Editing a Minibinder Against a Rhizobium Tail Terminator

Target, the Rhizobium tail terminator: MATFSDAVNAIEARLRDNWSATPIAFENDNEPETAGPDGKRKPWVLCEVVTTRSAIKSVGRPGNHITVTNGIVALTLFVPRGGGKTGREQARILADDLADIFRTVRFHQVEPGVYVQTWTPEIGPGNHAKSENPSGSWWAMSIMTPFEFYHRA

Starting binder, 64 residues: MSERERERRGEAILELLLIYLERRPNASPEEIEDVFEMFERFFRRDGASRAERRALRAMRERLR

Predicted starting complex, target first:
């Protein structure tokens, strides 16, 4: 039986398996150590998975009920503040690459009718962020991808 | 995608926005505005009812 934990684990695994350009922090993680060879901070990504509090039932044909849990994969790309135009351009490339990981894909197909389906990601314009761990100044871009988790209840 | 499916997605998107904002009670105005812009783009893809779009706009104006 597929559960909310299974969907979250599948999403996190997909990110971990397809993203090596920066450290990743998941929910309740400490900010990663980001010092580069020159002692300067490097980019990192926070991954948050948010779902609706209740599942929508009765998707499908009469007599065959599929439950849908809706969610969003909320990625936050943090880059060192003060990089100017070059820094913003580099951040946008990373954000595009992050978005592609979850762009309208179907995965976690563990049995008939059980899978994760993502929608089209949206990328925010960026802001001077205070992260959950604001030990330094960061510029942050959000990449948000809605998804549906189809499962039998 | 059926009209019923689009309506369900719109309702889910609004709920997700509310839950996401609840997780960030100290978000800066800039962070809040970025979130609203992104969610408006989700709604433009036929994901929200007229009432939900009104609710989103009203919420945005109150948080400015």
């Amino acid at each position: 039986m597929a559960t909310f934990s299974d969907a979250v684990n599948a999403i996190e695994a997909r990110l971990r398996d397809n993203w090596s350009a920066t450290p990743i922090a998941f929910e309740n993680d400490n900010e990663p150590e980001t010092a580069g060879p020159d002692g300067k901070r490097k980019p990192w990504v926070l991954c948050e998975v948010v779902t609706t509090r209740s599942a929508i039932k009765s998707v499908g044909r009469p007599g065959n009920h599929i439950t849908v849990t809706n969610g969003i994969v909320a990625l936050t790309l943090f880059v060192p503040r003060g990089g100017g135009k070059t820094g913003r351009e580099q951040a946008r490339i990373l954000a595009d690459d992050l978005a592609d990981i979850f762009r309208t894909v179907r995965f976690h197909q563990v049995e008939p009718g059980v899978y994760v389906q993502t929608w089209t990601p949206e990328i925010g314009p960026g802001n001077h962020a205070k992260s959950e761990n604001p030990s330094g100044s960061w510029w942050a871009m959000s990449i948000m991808t809605p998804f549906e988790f189809y499962h039998r209840a | 995608m059926s009209e019923r499916e689009r309506e369900r997605r719109g309702e889910a998107i609004l709920e997700l926005l509310l839950i996401y904002l609840e997780r960030r009670p100290n978000a800066s105005p800039e962070e809040i505005e970025d979130v609203f812009e992104m969610f408006e783009r989700f709604f433009r893809r036929d994901g929200a009812s007229r009432a939900e779009r009104r609710a989103l706009r009203a919420m945005r104006e109150r948080l400015r």

The site is a surface of target strands bordered by loops. Target Val50, Ile72, Ala74, Met144 and Pro146 offer nonpolar packing, while target Glu27, Glu48, Glu122 and Glu148 supply negative charge. The binder's first helix lays Leu16, Ile19 and Tyr20 against the strands. Its second helix contributes Met38, Phe39 and Phe42 and runs beside the target segment from Thr120 to Asn127.

All structures and effects on binding described here are computational predictions, not measurements. Each mutant is made from, and compared with, the parent, meaning the best binder so far.

1. With Glu31 to Tyr, Met38 to Arg and Phe42 to Arg in place, predicted binding is far weaker than the parent's. In the parent, Met38 and Phe42 both rest on target Met144, and Phe42 also covers target Ile72 and Pro146. The mutant has no reliable bound structure. Placing two charges on this nonpolar patch is a likely cause, though no edit is isolated.

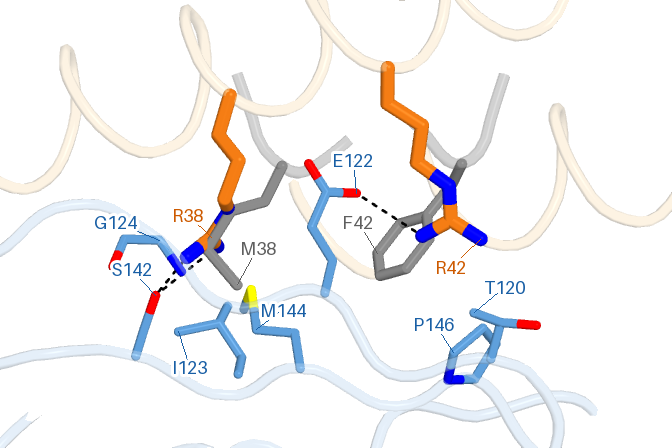
Met38 to Arg and Phe42 to Arg near target Glu122, Met144 and Pro146, with old side chains gray, new ones orange and target residues blue. The close-ups each come from a single predicted structure, whose polar contacts are dashed; the text follows the consensus of the predictions, so the two can differ.

2. Changing Ala12 to Asp, Ile19 to Leu and Glu30 to Leu is predicted to hurt binding. The parent's Ala12 sits against target Asn70 and its Ile19 against target Val50, while Glu30 only grazes the target. The mutant cannot be placed with confidence, but a carboxylate may fit poorly where a methyl group packed.

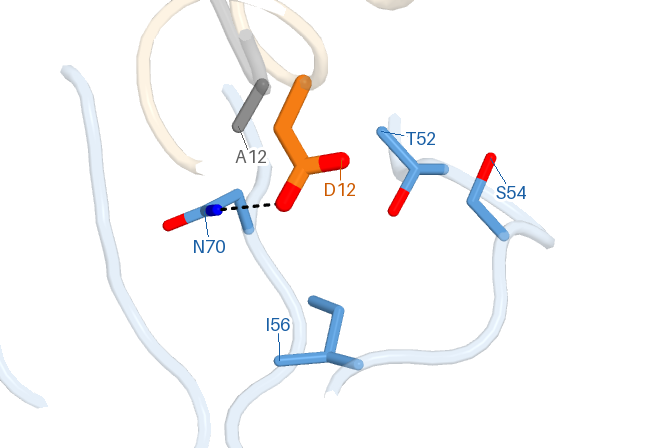
Ala12 to Asp beside target Thr52, Ile56 and Asn70.

3. The mutant carrying Tyr20 to Phe, Glu22 to Ile and Phe39 to Asn is expected to bind far less avidly than the parent. Tyr20 and Phe39 originally meet target Ala74 and Ile72, respectively, and share target Met144; Glu22 has no lasting contact. The new binding mode is uncertain. Trading the Phe39 ring for a small amide plausibly leaves a packing gap.

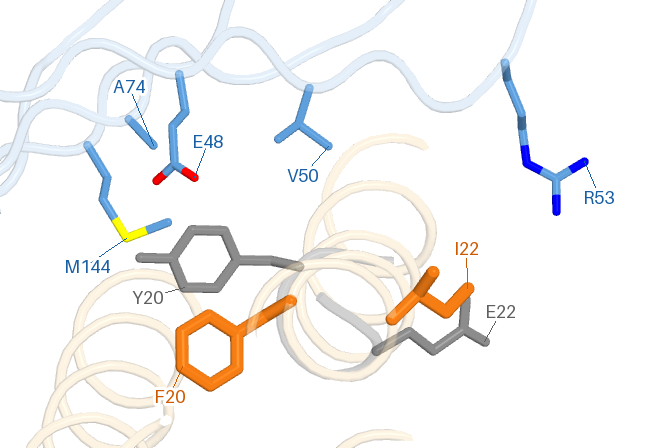
Tyr20 to Phe and Glu22 to Ile, with target Val50, Ala74 and Met144.

4. With Glu22 to Tyr and Glu31 to Asp, modelled binding is far weaker than the parent's. Neither glutamate does much at the interface, although Glu31 brushes target Asn127, Ala129 and Lys130. No dependable complex emerges, and the parent's contacts do not explain the loss.

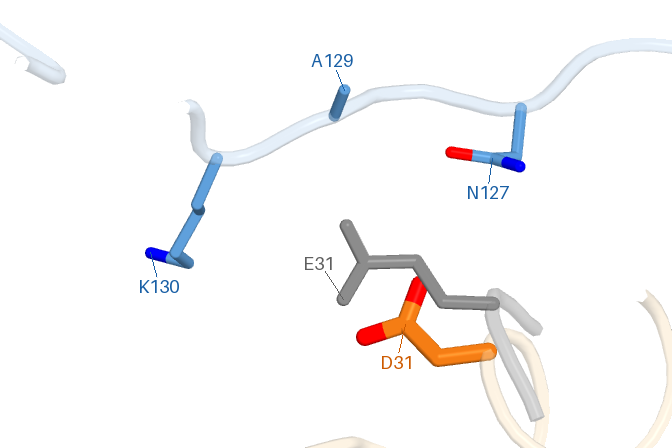
Glu31 to Asp, laid onto the parent's pose, near target Asn127, Ala129 and Lys130.

5. Changing Glu15 to Gln, Arg24 to Tyr and Glu31 to Asp greatly hurts computed binding. The parent's Glu15 lies against target Thr52 and hydrogen-bonds to the backbone of target Arg53, while Arg24 forms a salt bridge with target Glu48. Disturbing these could matter, but the mutant's placement is unresolved. Asp31, shared with the previous mutant, is also a suspect.

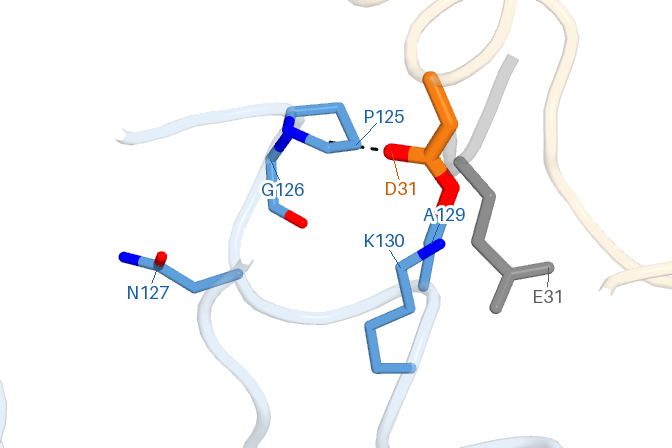
Glu31 to Asp beside target Pro125, Asn127 and Lys130.

6. The mutant with Arg9 to Tyr and Glu31 to Phe is expected to bind less avidly than the parent. Arg9 leans on target Trp119 and pairs with target Glu148, whereas Tyr9 merely skims target Pro146. Phe31 remains peripheral. Binder Val35 gains contact with target Met144, apparently too little to offset what is lost.

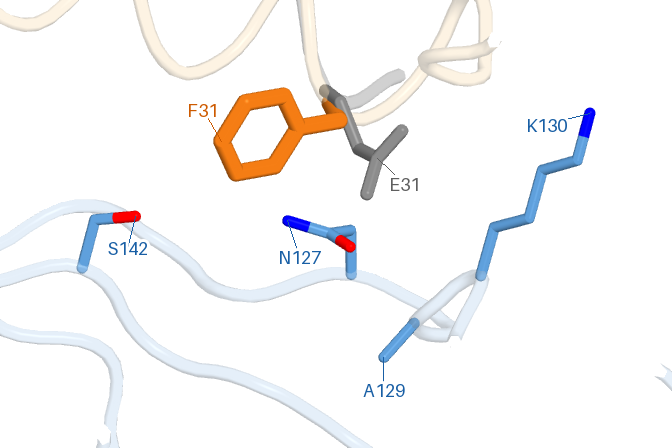
Glu31 to Phe near target Asn127, Lys130 and Ser142.

7. With Arg9 to Phe and Met38 to Leu in place, predicted binding is weaker than the parent's. Leu38 keeps most of methionine's contacts, missing only target Ile143. Phe9 reaches target Pro146 but gives up target Trp119 and Glu148, again suggesting that an uncharged ring is a poor substitute for this arginine.

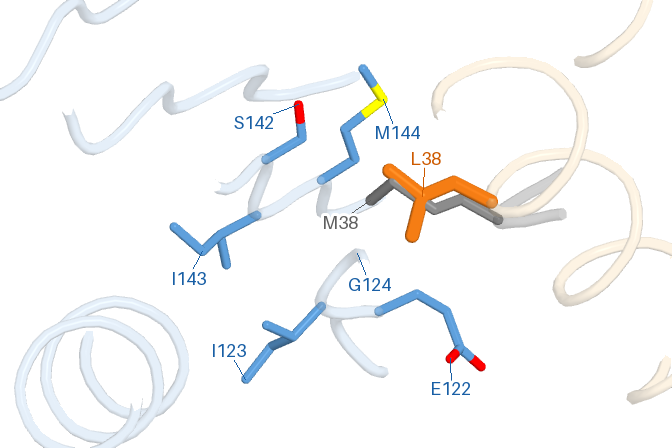
Met38 to Leu among target Glu122, Gly124, Ser142 and Met144.

8. Changing Asp34 to Asn and Asp46 to Met is predicted to help binding greatly. Asn34 retains aspartate's contact with target Pro125 and hydrogen bond to target Asn127, and adds a bond to the backbone of target Gly126. Unlike a carboxylate, its amide can donate hydrogen bonds. Position 46 has no persistent target contact before or after, but both edits remove negative charge, which may suit this acidic site. Their contributions cannot be separated, and both enter the new parent.

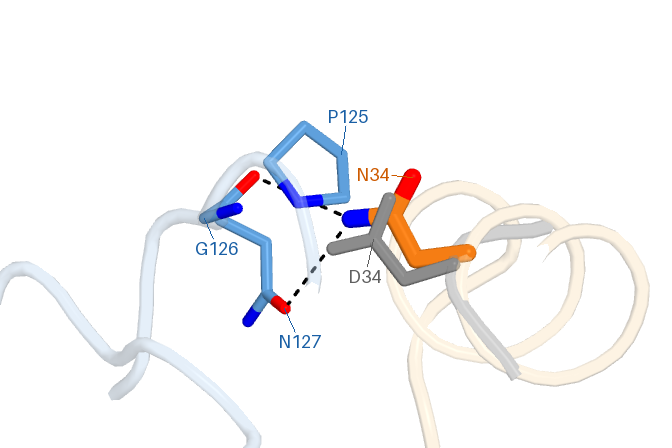
Asp34 to Asn alongside target Pro125, Gly126 and Asn127.

9. The mutant with Glu15 to Asp and Phe42 to Tyr is expected to bind far less avidly than the parent. The shorter Asp15 scarcely reaches target Thr52 and loses the backbone bond to target Arg53. Tyr42 keeps target Glu122 and Pro146 but loses target Met144, perhaps because its hydroxyl resists burial. Either edit could be responsible.

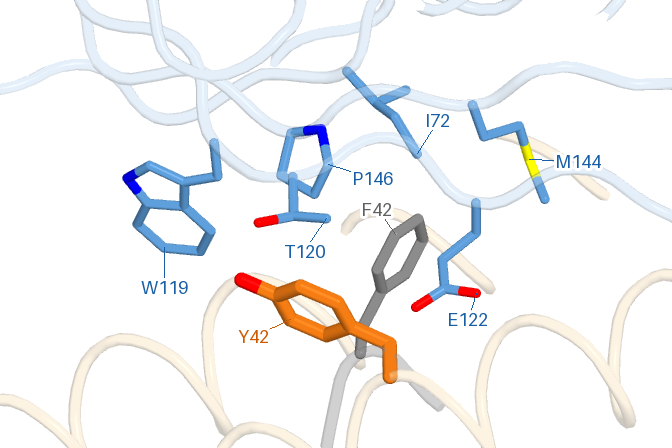
Phe42 to Tyr among target Ile72, Glu122, Met144 and Pro146.

10. With Arg24 to His alone, modelled binding is stronger than the parent's. At this loop position, a hydrogen bond to target Glu48 replaces a salt bridge to the same residue. The compact ring may make that contact at less cost in flexibility than the long arginine. His24 is carried forward.

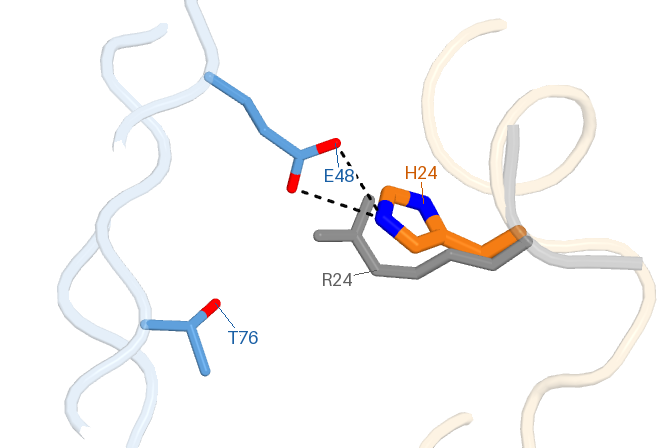
Arg24 to His near target Glu48 and Thr76.

11. Changing Asn34 to His and Arg45 to Ser hurts predicted binding. His34 still meets target Pro125 and Asn127 but lacks the bond to target Gly126. Ser45 gives up arginine's packing against target Thr120 and its salt bridge with target Glu122. Binder Glu31, Phe39 and Arg41 also lose contacts, suggesting that the second helix sits less snugly.

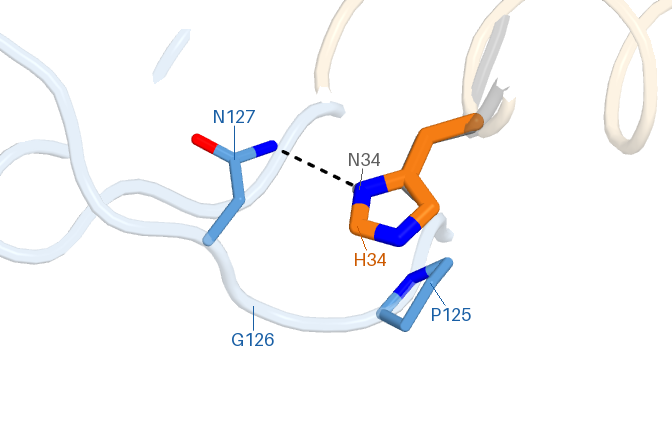
Asn34 to His alongside target Pro125, Gly126 and Asn127.

12. The mutant with Glu31 to Ala, Phe42 to Met and Ser49 to Pro is expected to bind about as well as the parent. Met42 preserves packing with target Ile72, Glu122 and Met144, though not Pro146. Ala31 drops a hydrogen bond to target Asn127, binder Arg23 loses its bridge to target Glu48, and loop position 49 stays off the interface. These losses appear tolerable, but the parent is retained.

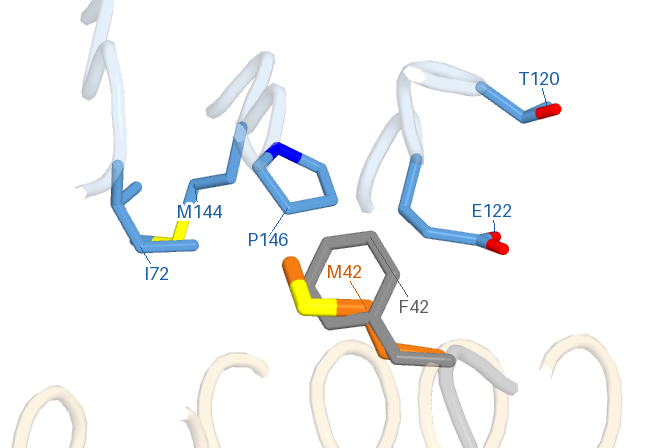
Phe42 to Met among target Ile72, Glu122, Met144 and Pro146.

13. With Arg9 to His in place, computed binding is far weaker than the parent's. His9 hydrogen-bonds to target Glu148, but the salt bridge and the packing against target Trp119 disappear, as does binder Arg41's backbone bond to target Ile123. The exchange that suits position 24 is costly here, probably because position 9 needs arginine's reach and charge.

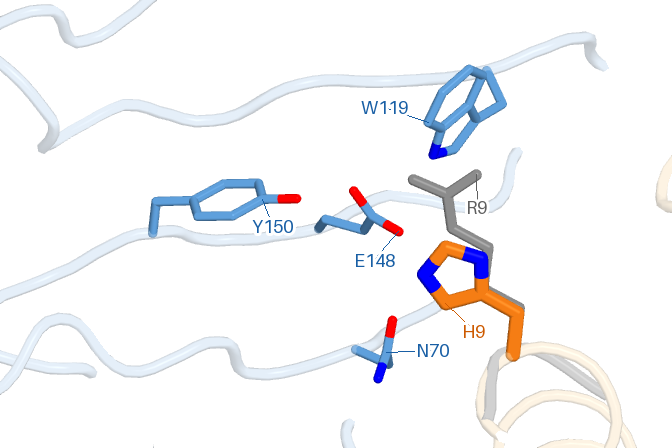
Arg9 to His near target Trp119, Glu148 and Tyr150.

14. Changing Ala12 to Gly and Met38 to Arg is predicted to hurt binding severely. No reliable bound arrangement is found. Glycine removes the methyl group facing target Asn70 and may loosen the helix, while arginine brings charge where methionine fits against target Gly124, Ser142 and Met144. Both mutants containing Arg38 fare badly, although neither isolates it.

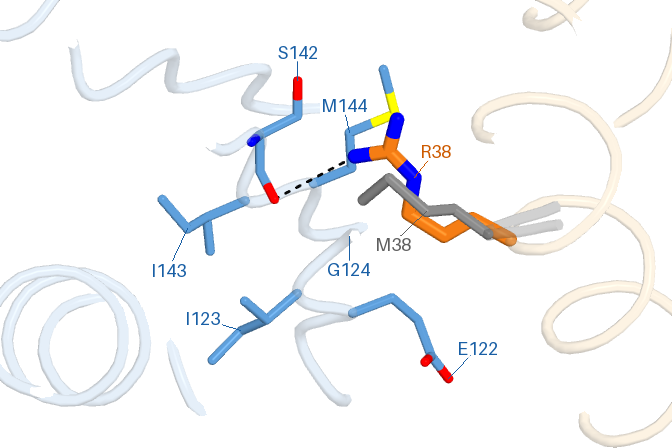
Met38 to Arg among target Glu122, Gly124, Ser142 and Met144.

15. The mutant with Ile19 to Gln, Arg23 to Ile and Arg41 to Lys is expected to bind far less avidly than the parent. Positions 19 and 23 go from packing against target Val50 to grazing it, and Ile23 cannot replace arginine's bridges to target Glu27 and Glu48. Lys41 still touches target Glu122, but without the salt bridge or the backbone bond to target Ile123. These losses probably add up.

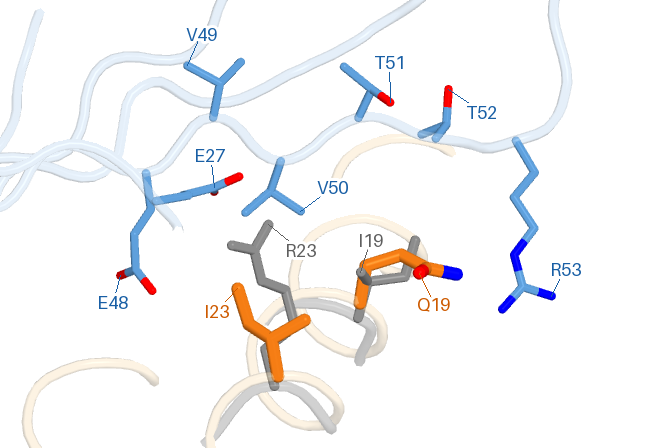
Arg23 to Ile and Ile19 to Gln near target Glu27, Glu48 and Val50.

16. With Ile13 to Leu, Glu37 to Asp and Ser49 to Pro, predicted binding is stronger than the parent's. Leu13 meets target Pro146 as isoleucine does, and positions 37 and 49 make no regular target contact. Binder Glu31 and Asn34 even lose their hydrogen bonds to target Asn127, and Phe39 leaves target Met144. The contacts do not explain the gain; leucine's greater helix preference is one possibility. All three edits are carried forward.

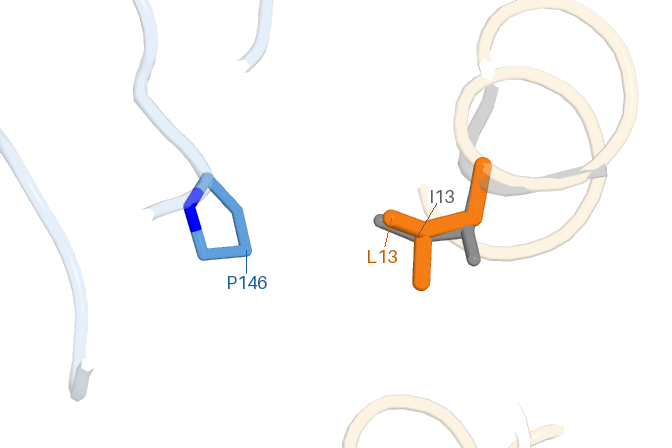
Ile13 to Leu beside target Pro146.

17. Changing Phe42 to Met and Arg50 to Glu is neutral for modelled binding. Met42 covers the same target residues as phenylalanine (Ile72, Glu122, Met144 and Pro146), suggesting that nonpolar bulk matters more than aromaticity. Position 50, in the third helix, remains outside the interface. Added packing by binder Leu16, Met38 and Phe39 brings no net benefit, and the parent stands.

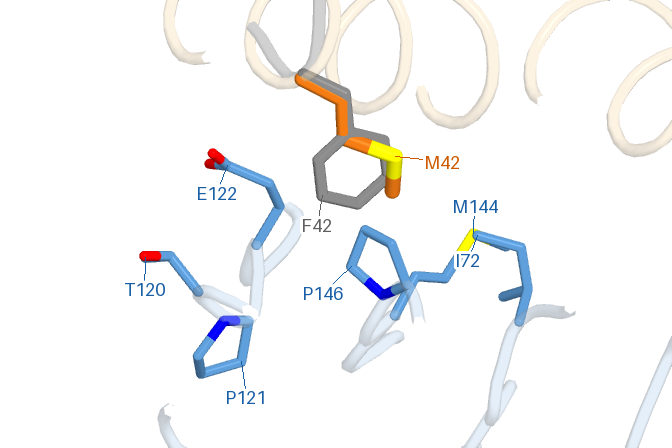
Phe42 to Met with target Ile72, Thr120, Met144 and Pro146.

The best design overall is mutant 16, which has a confidently modelled interface and is predicted to bind far better than the start. It carries Ile13 to Leu, Arg24 to His, Asp34 to Asn, Glu37 to Asp, Asp46 to Met and Ser49 to Pro.

Final binder: MSERERERRGEALLELLLIYLERHPNASPEEIENVFDMFERFFRRMGAPRAERRALRAMRERLR

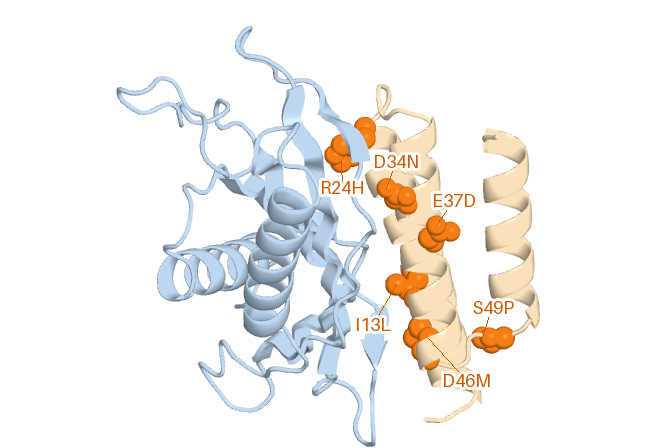
The final complex, with the target pale blue, the binder pale orange and side chains that differ from the start as orange spheres.

Against this target, the predictions favor a nonpolar center bordered by arginines. Binder Leu16 and Ile19 cover target Val50, and the small Ala12 fits against target Asn70. Binder Leu13, Tyr20, Met38, Phe39 and Phe42 cover the patch formed by target Ile72, Ala74, Met144 and Pro146, with methionine apparently acceptable at 42. Around them, binder Arg8 and Arg9 pair with target Glu148, Arg23 with target Glu27, and Arg41 and Arg45 with target Glu122. The evidence is clearest for Arg9, which also rests on target Trp119. Histidine is preferred to arginine at 24, facing target Glu48, and Asn34, beside target Pro125, is favored together with Met46.

The predictions disfavor replacing Arg9 with histidine or an uncharged ring. Less certainly, because the edits come in combinations, they also argue against charge at 12, 38 or 42, polar groups at 19, 39 or 42, shortening Glu15 or Glu31 to aspartate, and giving up the arginines at 23, 41 and 45.